The target is a nuclear transport factor 2 family protein from Eubacteriales. The site spans a helical face, neighboring loops and several strand residues, mixing hydrophobic side chains with polar and charged ones.

Target sequence: MPEPEVIRVLKRHGNAMGSMDPDFIAADYAEDAVVLCNLVDKPAVGRAEIRDMIAEILKMNVINFSEDPDAPEEDKEVAQDIAAGEYALHIFENRGAGMKGIETYCVRNDKIVFESAVITIL

The starting binder is a 118-residue nanobody: QVQLQESGGGLVQAGGSLRLSCAASAAVEDFSLVGWYRQAPGKERAAAAAATDDGRTSAADSVKGRFTISRDNAKNTVYLQMNSLKPEDTAVYYCAANLRYYSFLAYWGQGTQVTVSS

In silico complex, binder last:
């Protein structure tokens, strides 16, 4: 079976997150997308606000955005995806980066139109 | 595991060009993400340009239109072409890459200095 679109877009988005470039990361979102995330005070509505939210998160000093390749396997990212149509649940833990989370996405027309995220800083 | 080594930095006059090279010990076509990151004195490390394995590339707004990232699979090398250089481009430039999805950059070079004089 071909891979669901929602899963393809999530993989692309996870890859873009590693760039640490908020414009590159924000390009995965629809122009009118909405992101709800516990790490920031208010929802991000529209790609411009989402870009700014991403930039704020990338500046957080408690999150390690550079991974140690020699880290024990248990410190490397583990993720699980559950997809239903346009929707996916993404559960991850990345001890090297100092965070874990549960995210729900909706993807339409090759873009994220909605994301809900609960991120725990480890 | 993966070793990255930058070269091509140096002193250049404003308006000039440089091409940075990043030699890799693994096949560059296998990088899920590769990028060039720079750190100017007193500033945080910031992205300059990046490329994903699906062919998308990006450049930071401050260098858009001036810097281009590329890969040469035959030479196992990643390049940063820097044109129309400005004094504010002065920084140590790092090549960084990853082989895994859902991960941050795991392999970093030691950096190469670029200095742009006015």
């Amino acid at each position: 079976m071909p891979e669901p679109e929602v899963i393809r877009v999530l993989k692309r988005h996870g890859n873009a997150m590693g760039s640490m470039d908020p414009d590159f990361i924000a390009a995965d979102y629809a122009e009118d997308a909405v992101v709800l995330c516990n790490l920031v005070d208010k929802p991000a509505v529209g790609r411009a606000e989402i870009r700014d939210m991403i930039a704020e998160i990338l500046k957080m000093n408690v999150i390690n955005f550079s991974e140690d390749p020699d880290a024990p396997e248990e410190d490397k990212e583990v993720a699980q995806d559950i997809a239903a149509g346009e929707y996916a649940l993404h559960i991850f833990e990345n001890r090297g980066a100092g965070m874990k989370g549960i995210e729900t996405y909706c993807v339409r027309n090759d873009k994220i139109v909605f994301e809900s995220a609960v991120i725990t800083i480890l | 595991q993966v070793q990255l080594q930058e070269s091509g930095g140096g002193l250049v006059q404003a308006g000039g060009s440089l091409r940075l090279s990043c030699a890799a010990s693994a096949a560059v076509e296998d990088f899920s993400l590769v990028g060039w990151y720079r750190q100017a004195p007193g500033k945080e490390r910031a992205a300059a340009a990046a490329a994903t394995d699906d062919g998308r590339t990006s450049a930071a707004d401050s260098v858009k239109g001036r810097f281009t990232i590329s890969r040469d699979n035959a030479k196992n090398t990643v390049y940063l072409q820097m044109n129309s250089l400005k004094p504010e481009d002065t920084a140590v430039y790092y090549c960084a890459a990853n082989l895994r999805y859902y991960s941050f950059l795991a392999y970093w070079g030691q950096g190469t200095q670029v200095t742009v004089s006015s």

All structures and binding changes here are computed predictions, not laboratory measurements. Numbering runs sequentially along each chain, without an antibody scheme, and residues belong to the binder unless marked as the target's. Each mutant is made from, and compared with, the running best, which at first is the starting design.

## Mutant 1: Y102S and L105K

Q: What do Y102S and L105K, both in CDR3, do to predicted affinity?

A: They reduce it sharply, and neither is kept. Tyr102 lies against target Lys11, Glu77 and His90 and hydrogen bonds to target Asp81, while Leu105 pairs its backbone with that of target Glu67. The mutant cannot be placed reliably. Losing the ring or adding a charge could be responsible.

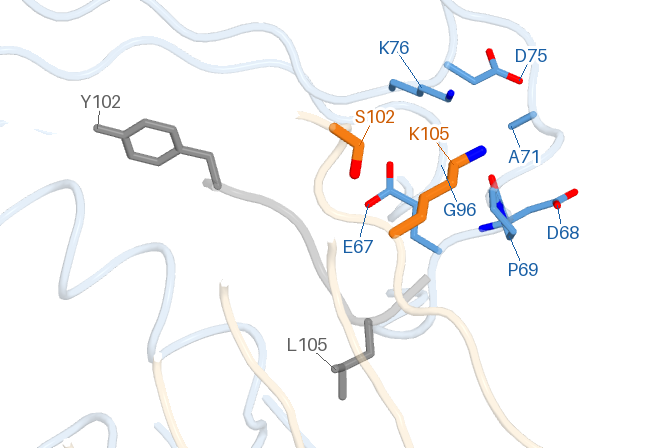
Y102S and L105K overlaid on the earlier pose near target Glu67 and Lys76, with old side chains gray, new ones orange and target residues blue. In every panel, a dashed line is a polar contact in that particular model; the text counts only contacts that most of the models share.

## Mutant 2: R100I

Q: Does R100I weaken predicted binding?

A: Yes, it does, so Arg100 stays. This CDR3 arginine hydrogen bonds to the backbone of target Glu77. An isoleucine side chain cannot do that, which may explain the loss, although the mutant's pose is uncertain.

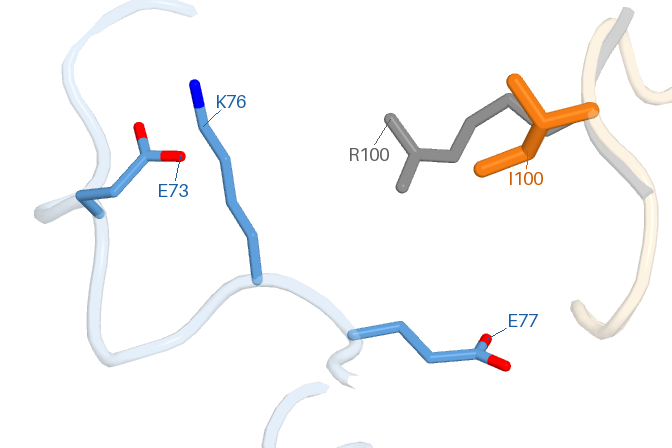
R100I beside target Glu73, Lys76 and Glu77.

## Mutant 3: S32N and L33P

Q: Is the S32N, L33P mutant expected to keep, gain or lose binding?

A: It is likely to lose a great deal, and is dropped. In CDR1, the Ser32 backbone hydrogen bonds to target Asn15, and Leu33 rests on target Gly18 and Ser19. Proline might distort this stretch, but there is no dependable pose, and S32N may share the blame.

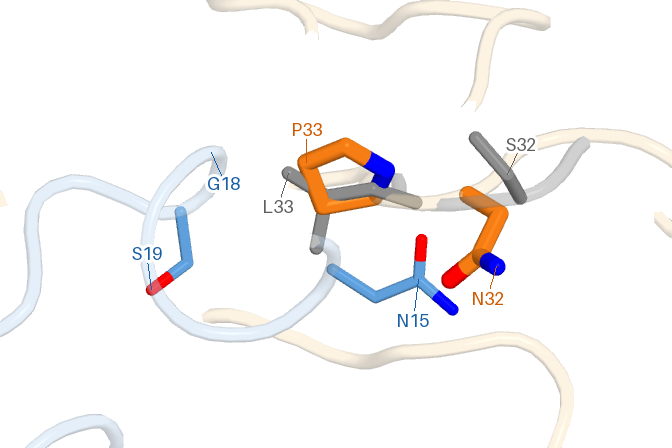
S32N and L33P with target Asn15, Gly18 and Ser19.

## Mutant 4: A106P

Q: What does A106P do to predicted affinity?

A: It reduces it greatly, so Ala106 stays. This CDR3 alanine only grazes target Glu67 and Pro69, so its contacts explain little, and the mutant has no trustworthy pose. Proline restricts the backbone and may disturb the hydrogen bond made by neighboring Leu105.

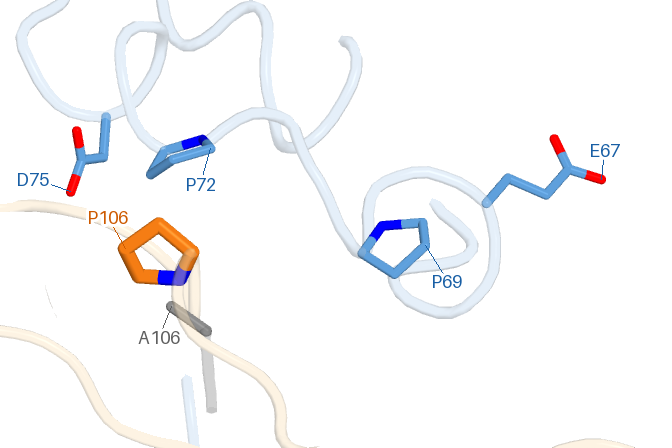
A106P near target Glu67 and Pro69.

## Mutant 5: L99R and F104W

Q: Do L99R and F104W weaken predicted binding?

A: No, they strengthen it, and this mutant becomes the running best. In CDR3, neither Leu99 nor Arg99 holds a lasting contact. Phe104 touches target Phe65, Ala97 and Met99, whereas Trp104 keeps only the first. Hydrogen bonds from Ser32 to target Asn15 and from Ser58 to target Asp21 also disappear, so the contacts do not explain the gain.

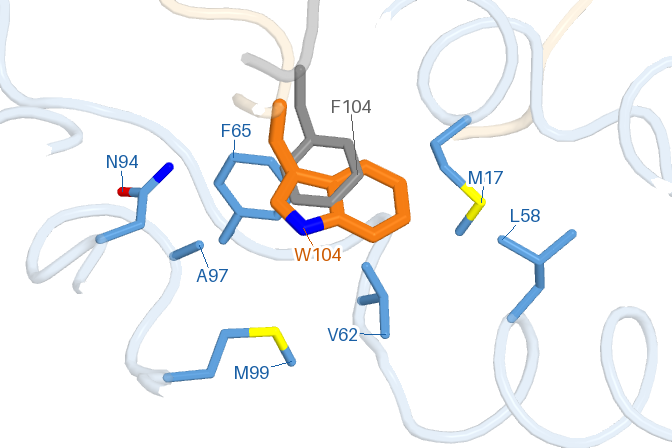
F104W among target Phe65, Ala97 and Met99.

## Mutant 6: D54Y, R56E and Y102V

Q: Should we expect D54Y, R56E and Y102V to preserve, improve or reduce binding?

A: A large loss is likely, and none is kept. In CDR2, Asp54 skims target Arg12, while Arg56 lies against target Arg12 and Phe24 and forms a salt bridge with target Asp28. Glutamate might ease repulsion from the target arginine but would repel the aspartate. Valine, meanwhile, cannot reproduce the hydrogen bond from Tyr102 to target Asp81. No reliable pose emerges to separate these possibilities.

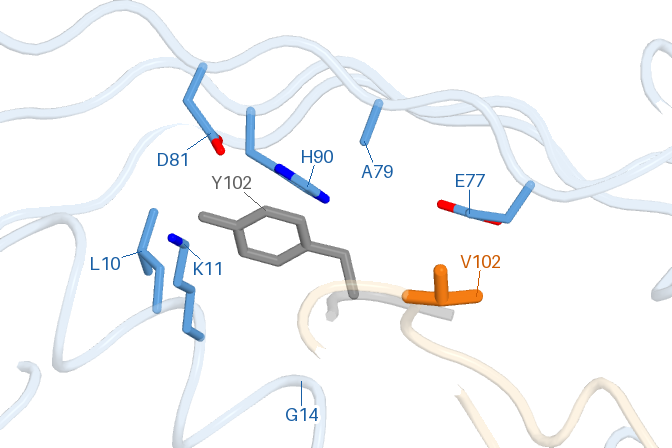
Y102V overlaid on the earlier pose, with target Leu10, Lys11, Asp81 and His90.

## Mutant 7: S58I

Q: What does S58I do to computed affinity?

A: It reduces it severely, so Ser58 stays. This CDR2 serine sits against target Asp21 and Phe24. The mutant cannot be positioned with confidence, but a bulky, nonpolar branch plausibly fits badly beside the aspartate.

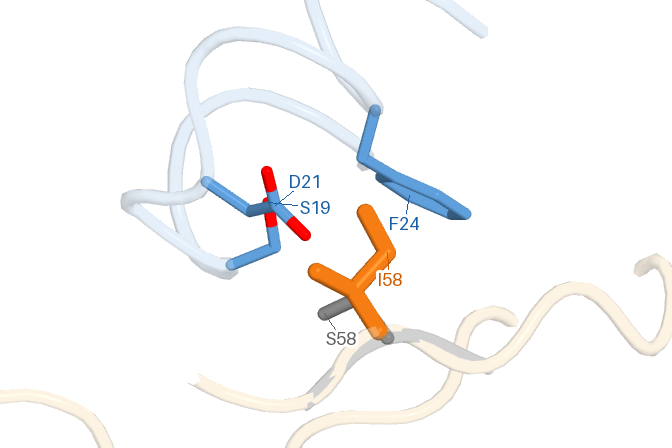
S58I overlaid on the earlier pose beside target Asp21 and Phe24.

## Mutant 8: R100E and W104F

Q: Do R100E and W104F weaken binding?

A: No, predicted binding looks about the same, and the running best stands. Glu100 gives up the salt bridge that Arg100 now makes with target Glu73. The ring at 104 trades target Phe65 for target Ala97, and framework Tyr37 leaves target Met20. The bridge seems dispensable here, unless the substitutions offset each other.

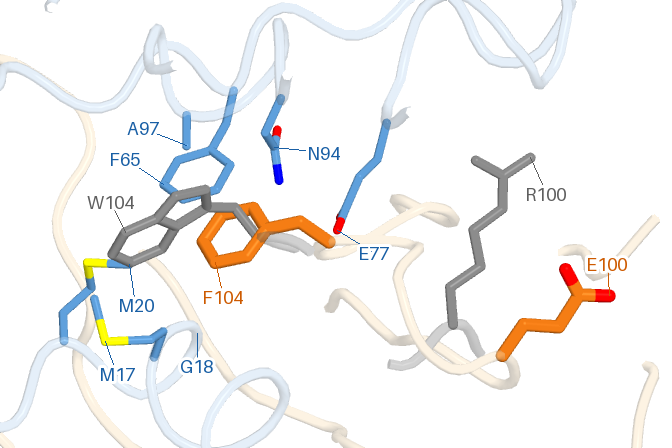
R100E and W104F with target Phe65, Glu77 and Ala97.

## Mutant 9: W104R

Q: Is the W104R mutant expected to keep, gain or lose binding?

A: It is likely to lose binding, so Trp104 stays. Tryptophan touches target Phe65. Arginine does too, adding target Ile63 and Asn64 and a hydrogen bond to the latter's backbone. Despite that wider reach, an aromatic ring appears to suit this largely hydrophobic patch better than a charge.

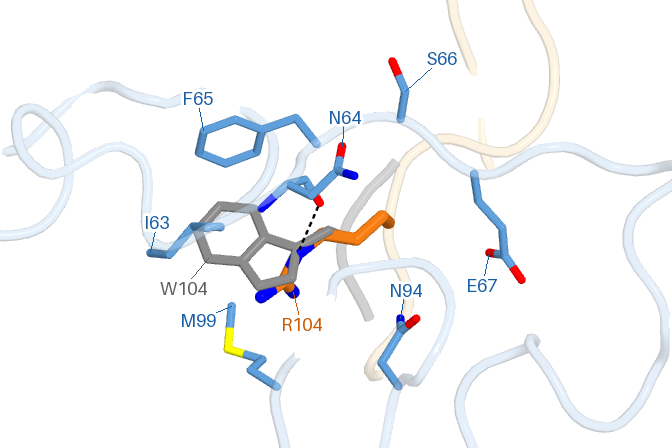
W104R beside target Ile63, Asn64 and Phe65.

## Mutant 10: S32R, S58A and Y101S

Q: What do S32R, S58A and Y101S do to predicted affinity?

A: They reduce it greatly, and all are discarded. Ser32 brushes target Asn15, Ser58 meets target Asp21 and Phe24, and Tyr101 leans on target Lys11 and Asn15. Crowding at 32 or lost contact at 58 and 101 could matter, but all three CDRs change at once and the new pose is unresolved.

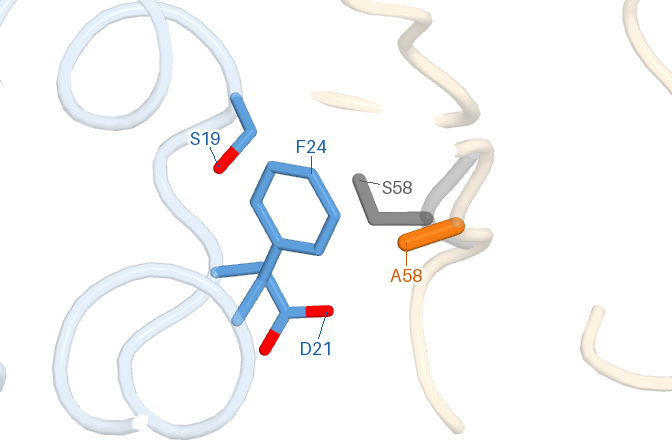
S58A overlaid on the earlier pose near target Ser19, Asp21 and Phe24.

## Mutant 11: S103R

Q: Does S103R weaken predicted binding?

A: No, it strengthens it greatly, giving a new running best. Ser103 in CDR3 hardly reaches target Gly14 and Glu77. Arg103 lies along target Gly14 and Met17 and forms a salt bridge with target Glu103. Its length probably lets it cover the helix while delivering a positive charge to the acidic strand residue.

Elsewhere, Ser32 settles against target Asn15 and Leu33 against target Ala16 and Ser19. The gain comes even though Arg56 loses its bridge to target Asp28, and Thr52 and Tyr101 lose packing against target Asn15.

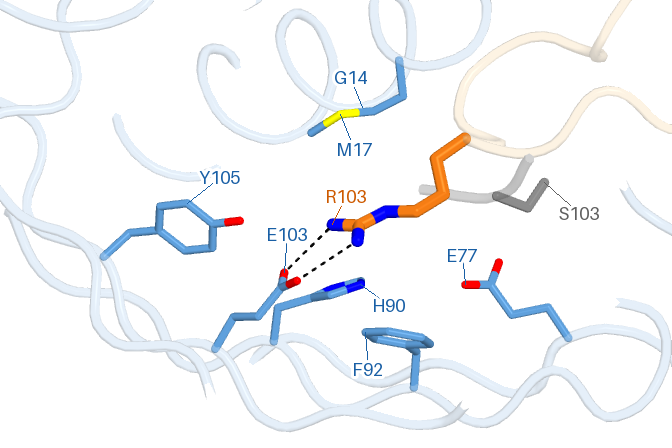
S103R with target Gly14, Met17 and Glu103.

## Mutant 12: R56H, W104I and L105Y

Q: With R56H, W104I and L105Y, is binding expected to hold, rise or fall?

A: It is likely to fall steeply, so none is carried forward. Trp104 now nestles among target Phe65, Glu77, Phe92, Asn94, Ala97 and Met99. Leu105 touches target Gly18 and makes backbone hydrogen bonds with target Phe65 and Glu67, while Arg56 rests on target Phe24. Isoleucine may underfill the pocket and tyrosine may crowd the backbone pairing, but no credible pose confirms either idea.

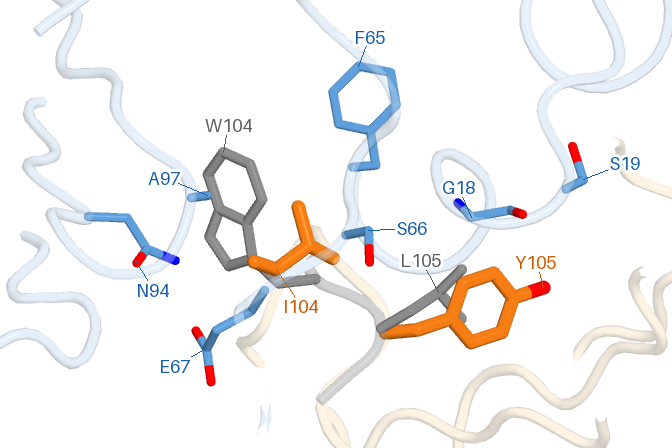
W104I and L105Y overlaid on the earlier pose, with target Gly18, Phe65 and Glu67.

## Mutant 13: T57R

Q: What does T57R do to predicted affinity?

A: It leaves it essentially alone, and is not adopted. Threonine and arginine alike only graze target Phe24, suggesting that this CDR2 position is peripheral. A new contact between framework Glu44 and target Asn61 brings no evident benefit.

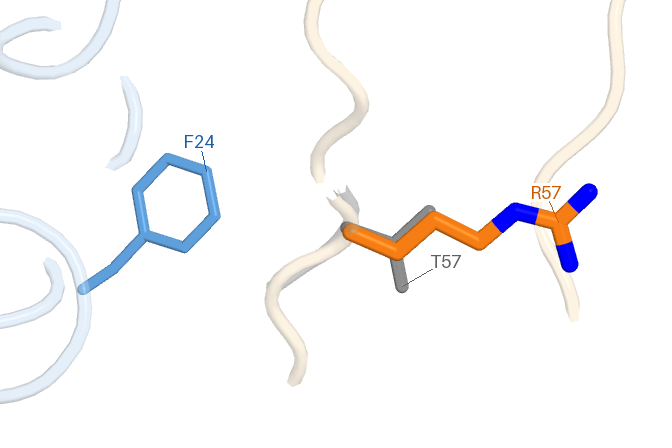
T57R near target Phe24.

## Mutant 14: L33F and Y102T

Q: Do L33F and Y102T weaken modelled binding?

A: Yes, they do, and both are dropped. Phe33 keeps leucine's contacts with target Gly18 and Ser19 but exchanges target Ala16 for target Asn15. Thr102 hydrogen bonds to target Glu77, where Tyr102 bonds to target Glu67 and touches both. Arg103 also leaves target Gly14. The larger ring at 33 may unsettle the fit along the helix, though its effect is not isolated.

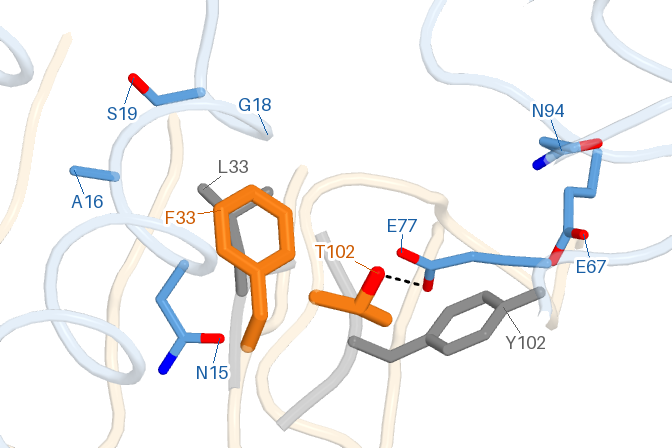
L33F and Y102T with target Asn15, Ala16, Glu67 and Glu77.

## Mutant 15: T52A, Y101V and W104H

Q: Is the T52A, Y101V, W104H mutant expected to keep, gain or lose binding?

A: It is likely to lose heavily, and the running best stands. Ala52 retains threonine's contact with target Phe24, but Val101 loses tyrosine's contact with target Lys11, and His104 leaves the pocket around target Phe65. The whole pose shifts, loosening Leu33 and Tyr37. Replacing the large rings is a plausible cause.

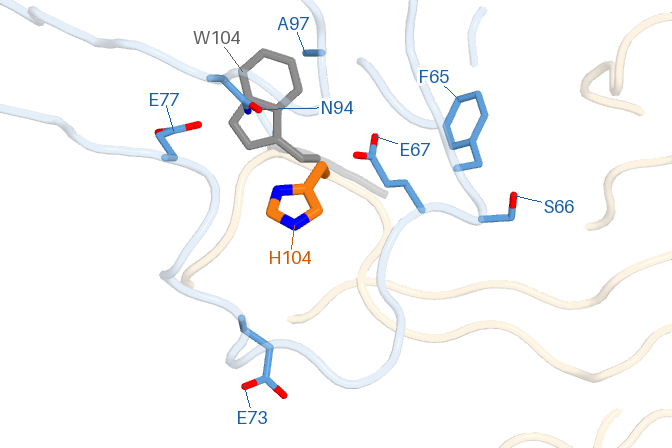
W104H with target Phe65, Glu77, Asn94 and Ala97.

## Mutant 16: S32R, L33Q and S58Q

Q: What do S32R, L33Q and S58Q do to computed affinity?

A: They reduce it sharply, and none is kept. Ser32 and Ser58 hydrogen bond to target Asn15 and Asp21 respectively, and Leu33 covers target Ala16, Gly18 and Ser19. Longer polar side chains may not fit this close approach, although the mutant's placement is too uncertain to tell.

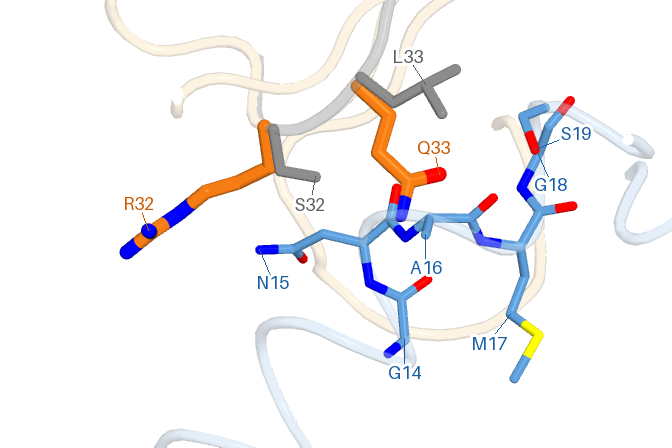
S32R and L33Q overlaid on the earlier pose beside target Asn15, Ala16 and Ser19.

## Mutant 17: L105V

Q: Does L105V weaken predicted binding?

A: Yes, it does, so Leu105 stays. Valine retains the contact with target Gly18 and the backbone bonds to target Phe65 and Glu67, and even adds packing against target Phe65 and Ser66. The cost may therefore be indirect: Leu33 parts from target Ala16, Ser58 loses its hydrogen bond to target Asp21, and framework Asp61 approaches the like charge of target Asp23.

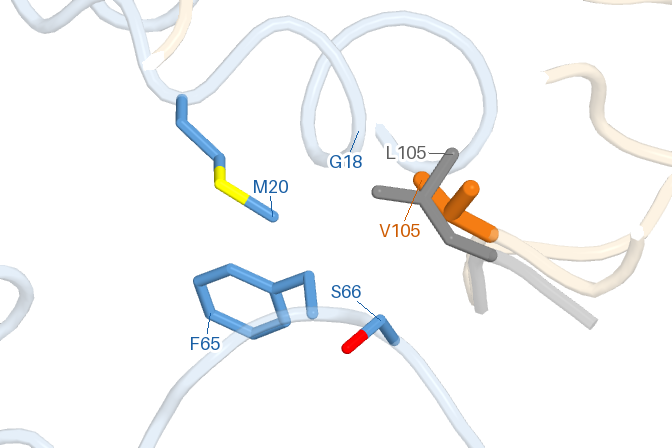
L105V beside target Gly18, Phe65 and Ser66.

## Mutant 18: N98S, Y102S and W104F

Q: Is the N98S, Y102S, W104F mutant expected to keep, gain or lose binding?

A: It is likely to gain binding, and becomes the running best. Ser98 gives up asparagine's faint contact with target Asn15. Ser102 hydrogen bonds to target Glu77 in place of tyrosine's bond to target Glu67. Phe104 fills the same pocket as tryptophan, without its hydrogen bond to target Glu77. Asp53 gains a hydrogen bond to target Asn15, and Arg103 reaches target Phe65. Smaller side chains may let CDR3 seat more closely, but no single substitution can be credited.

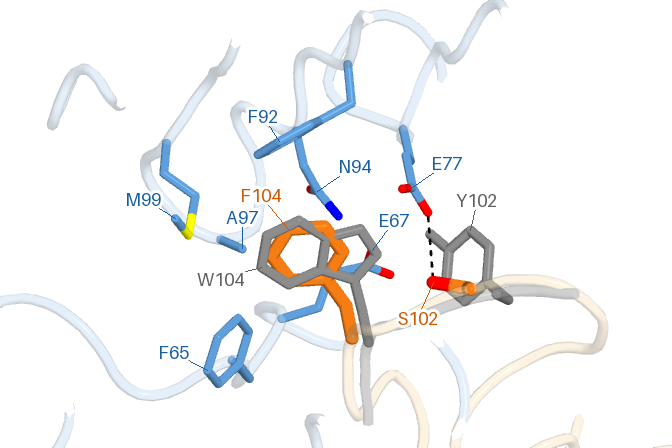
Y102S and W104F among target Phe65, Glu77, Phe92 and Met99.

## What the target wants

Mutant 18 is the best overall, with far better predicted binding than the start. It carries N98S, L99R, Y102S and S103R, and position 104 is back to phenylalanine.

Final sequence: QVQLQESGGGLVQAGGSLRLSCAASAAVEDFSLVGWYRQAPGKERAAAAAATDDGRTSAADSVKGRFTISRDNAKNTVYLQMNSLKPEDTAVYYCAASRRYSRFLAYWGQGTQVTVSS

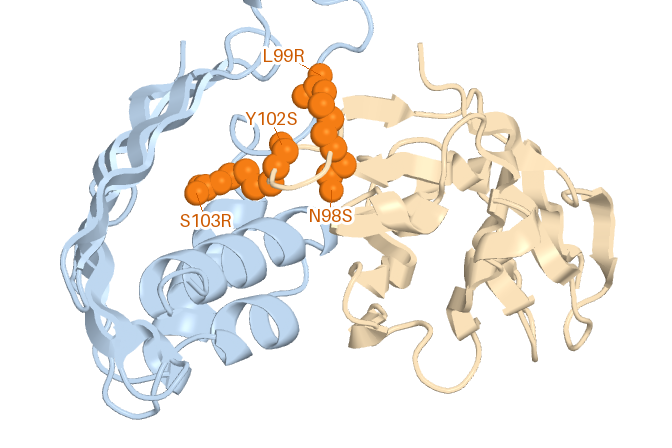
The whole final complex, with the target pale blue, the binder pale orange and side chains that differ from the start as orange spheres.

The predictions favor an interface anchored by binder positions 103 to 105. Arginine at 103, reaching target Glu103, has the clearest support. Position 104 suits phenylalanine or tryptophan in the pocket around target Phe65, Phe92 and Met99. At 105, where the backbone pairs with the target loop, leucine is preferred to valine. Nearby, Arg99 ends up in a salt bridge with target Glu67, and Tyr101 lies against target Lys11. Position 102 may depend on context, since serine appears in both a large loss and a gain.

Along the helical face, the predictions favor keeping small polar residues at 32 and 58 and leucine at 33, with Thr52 and Arg56 covering target Phe24. They disfavor isoleucine at 58 or 100, arginine at 104 and proline at 106. Proline, glutamine or phenylalanine at 33 also looks risky, though each appears only alongside other substitutions.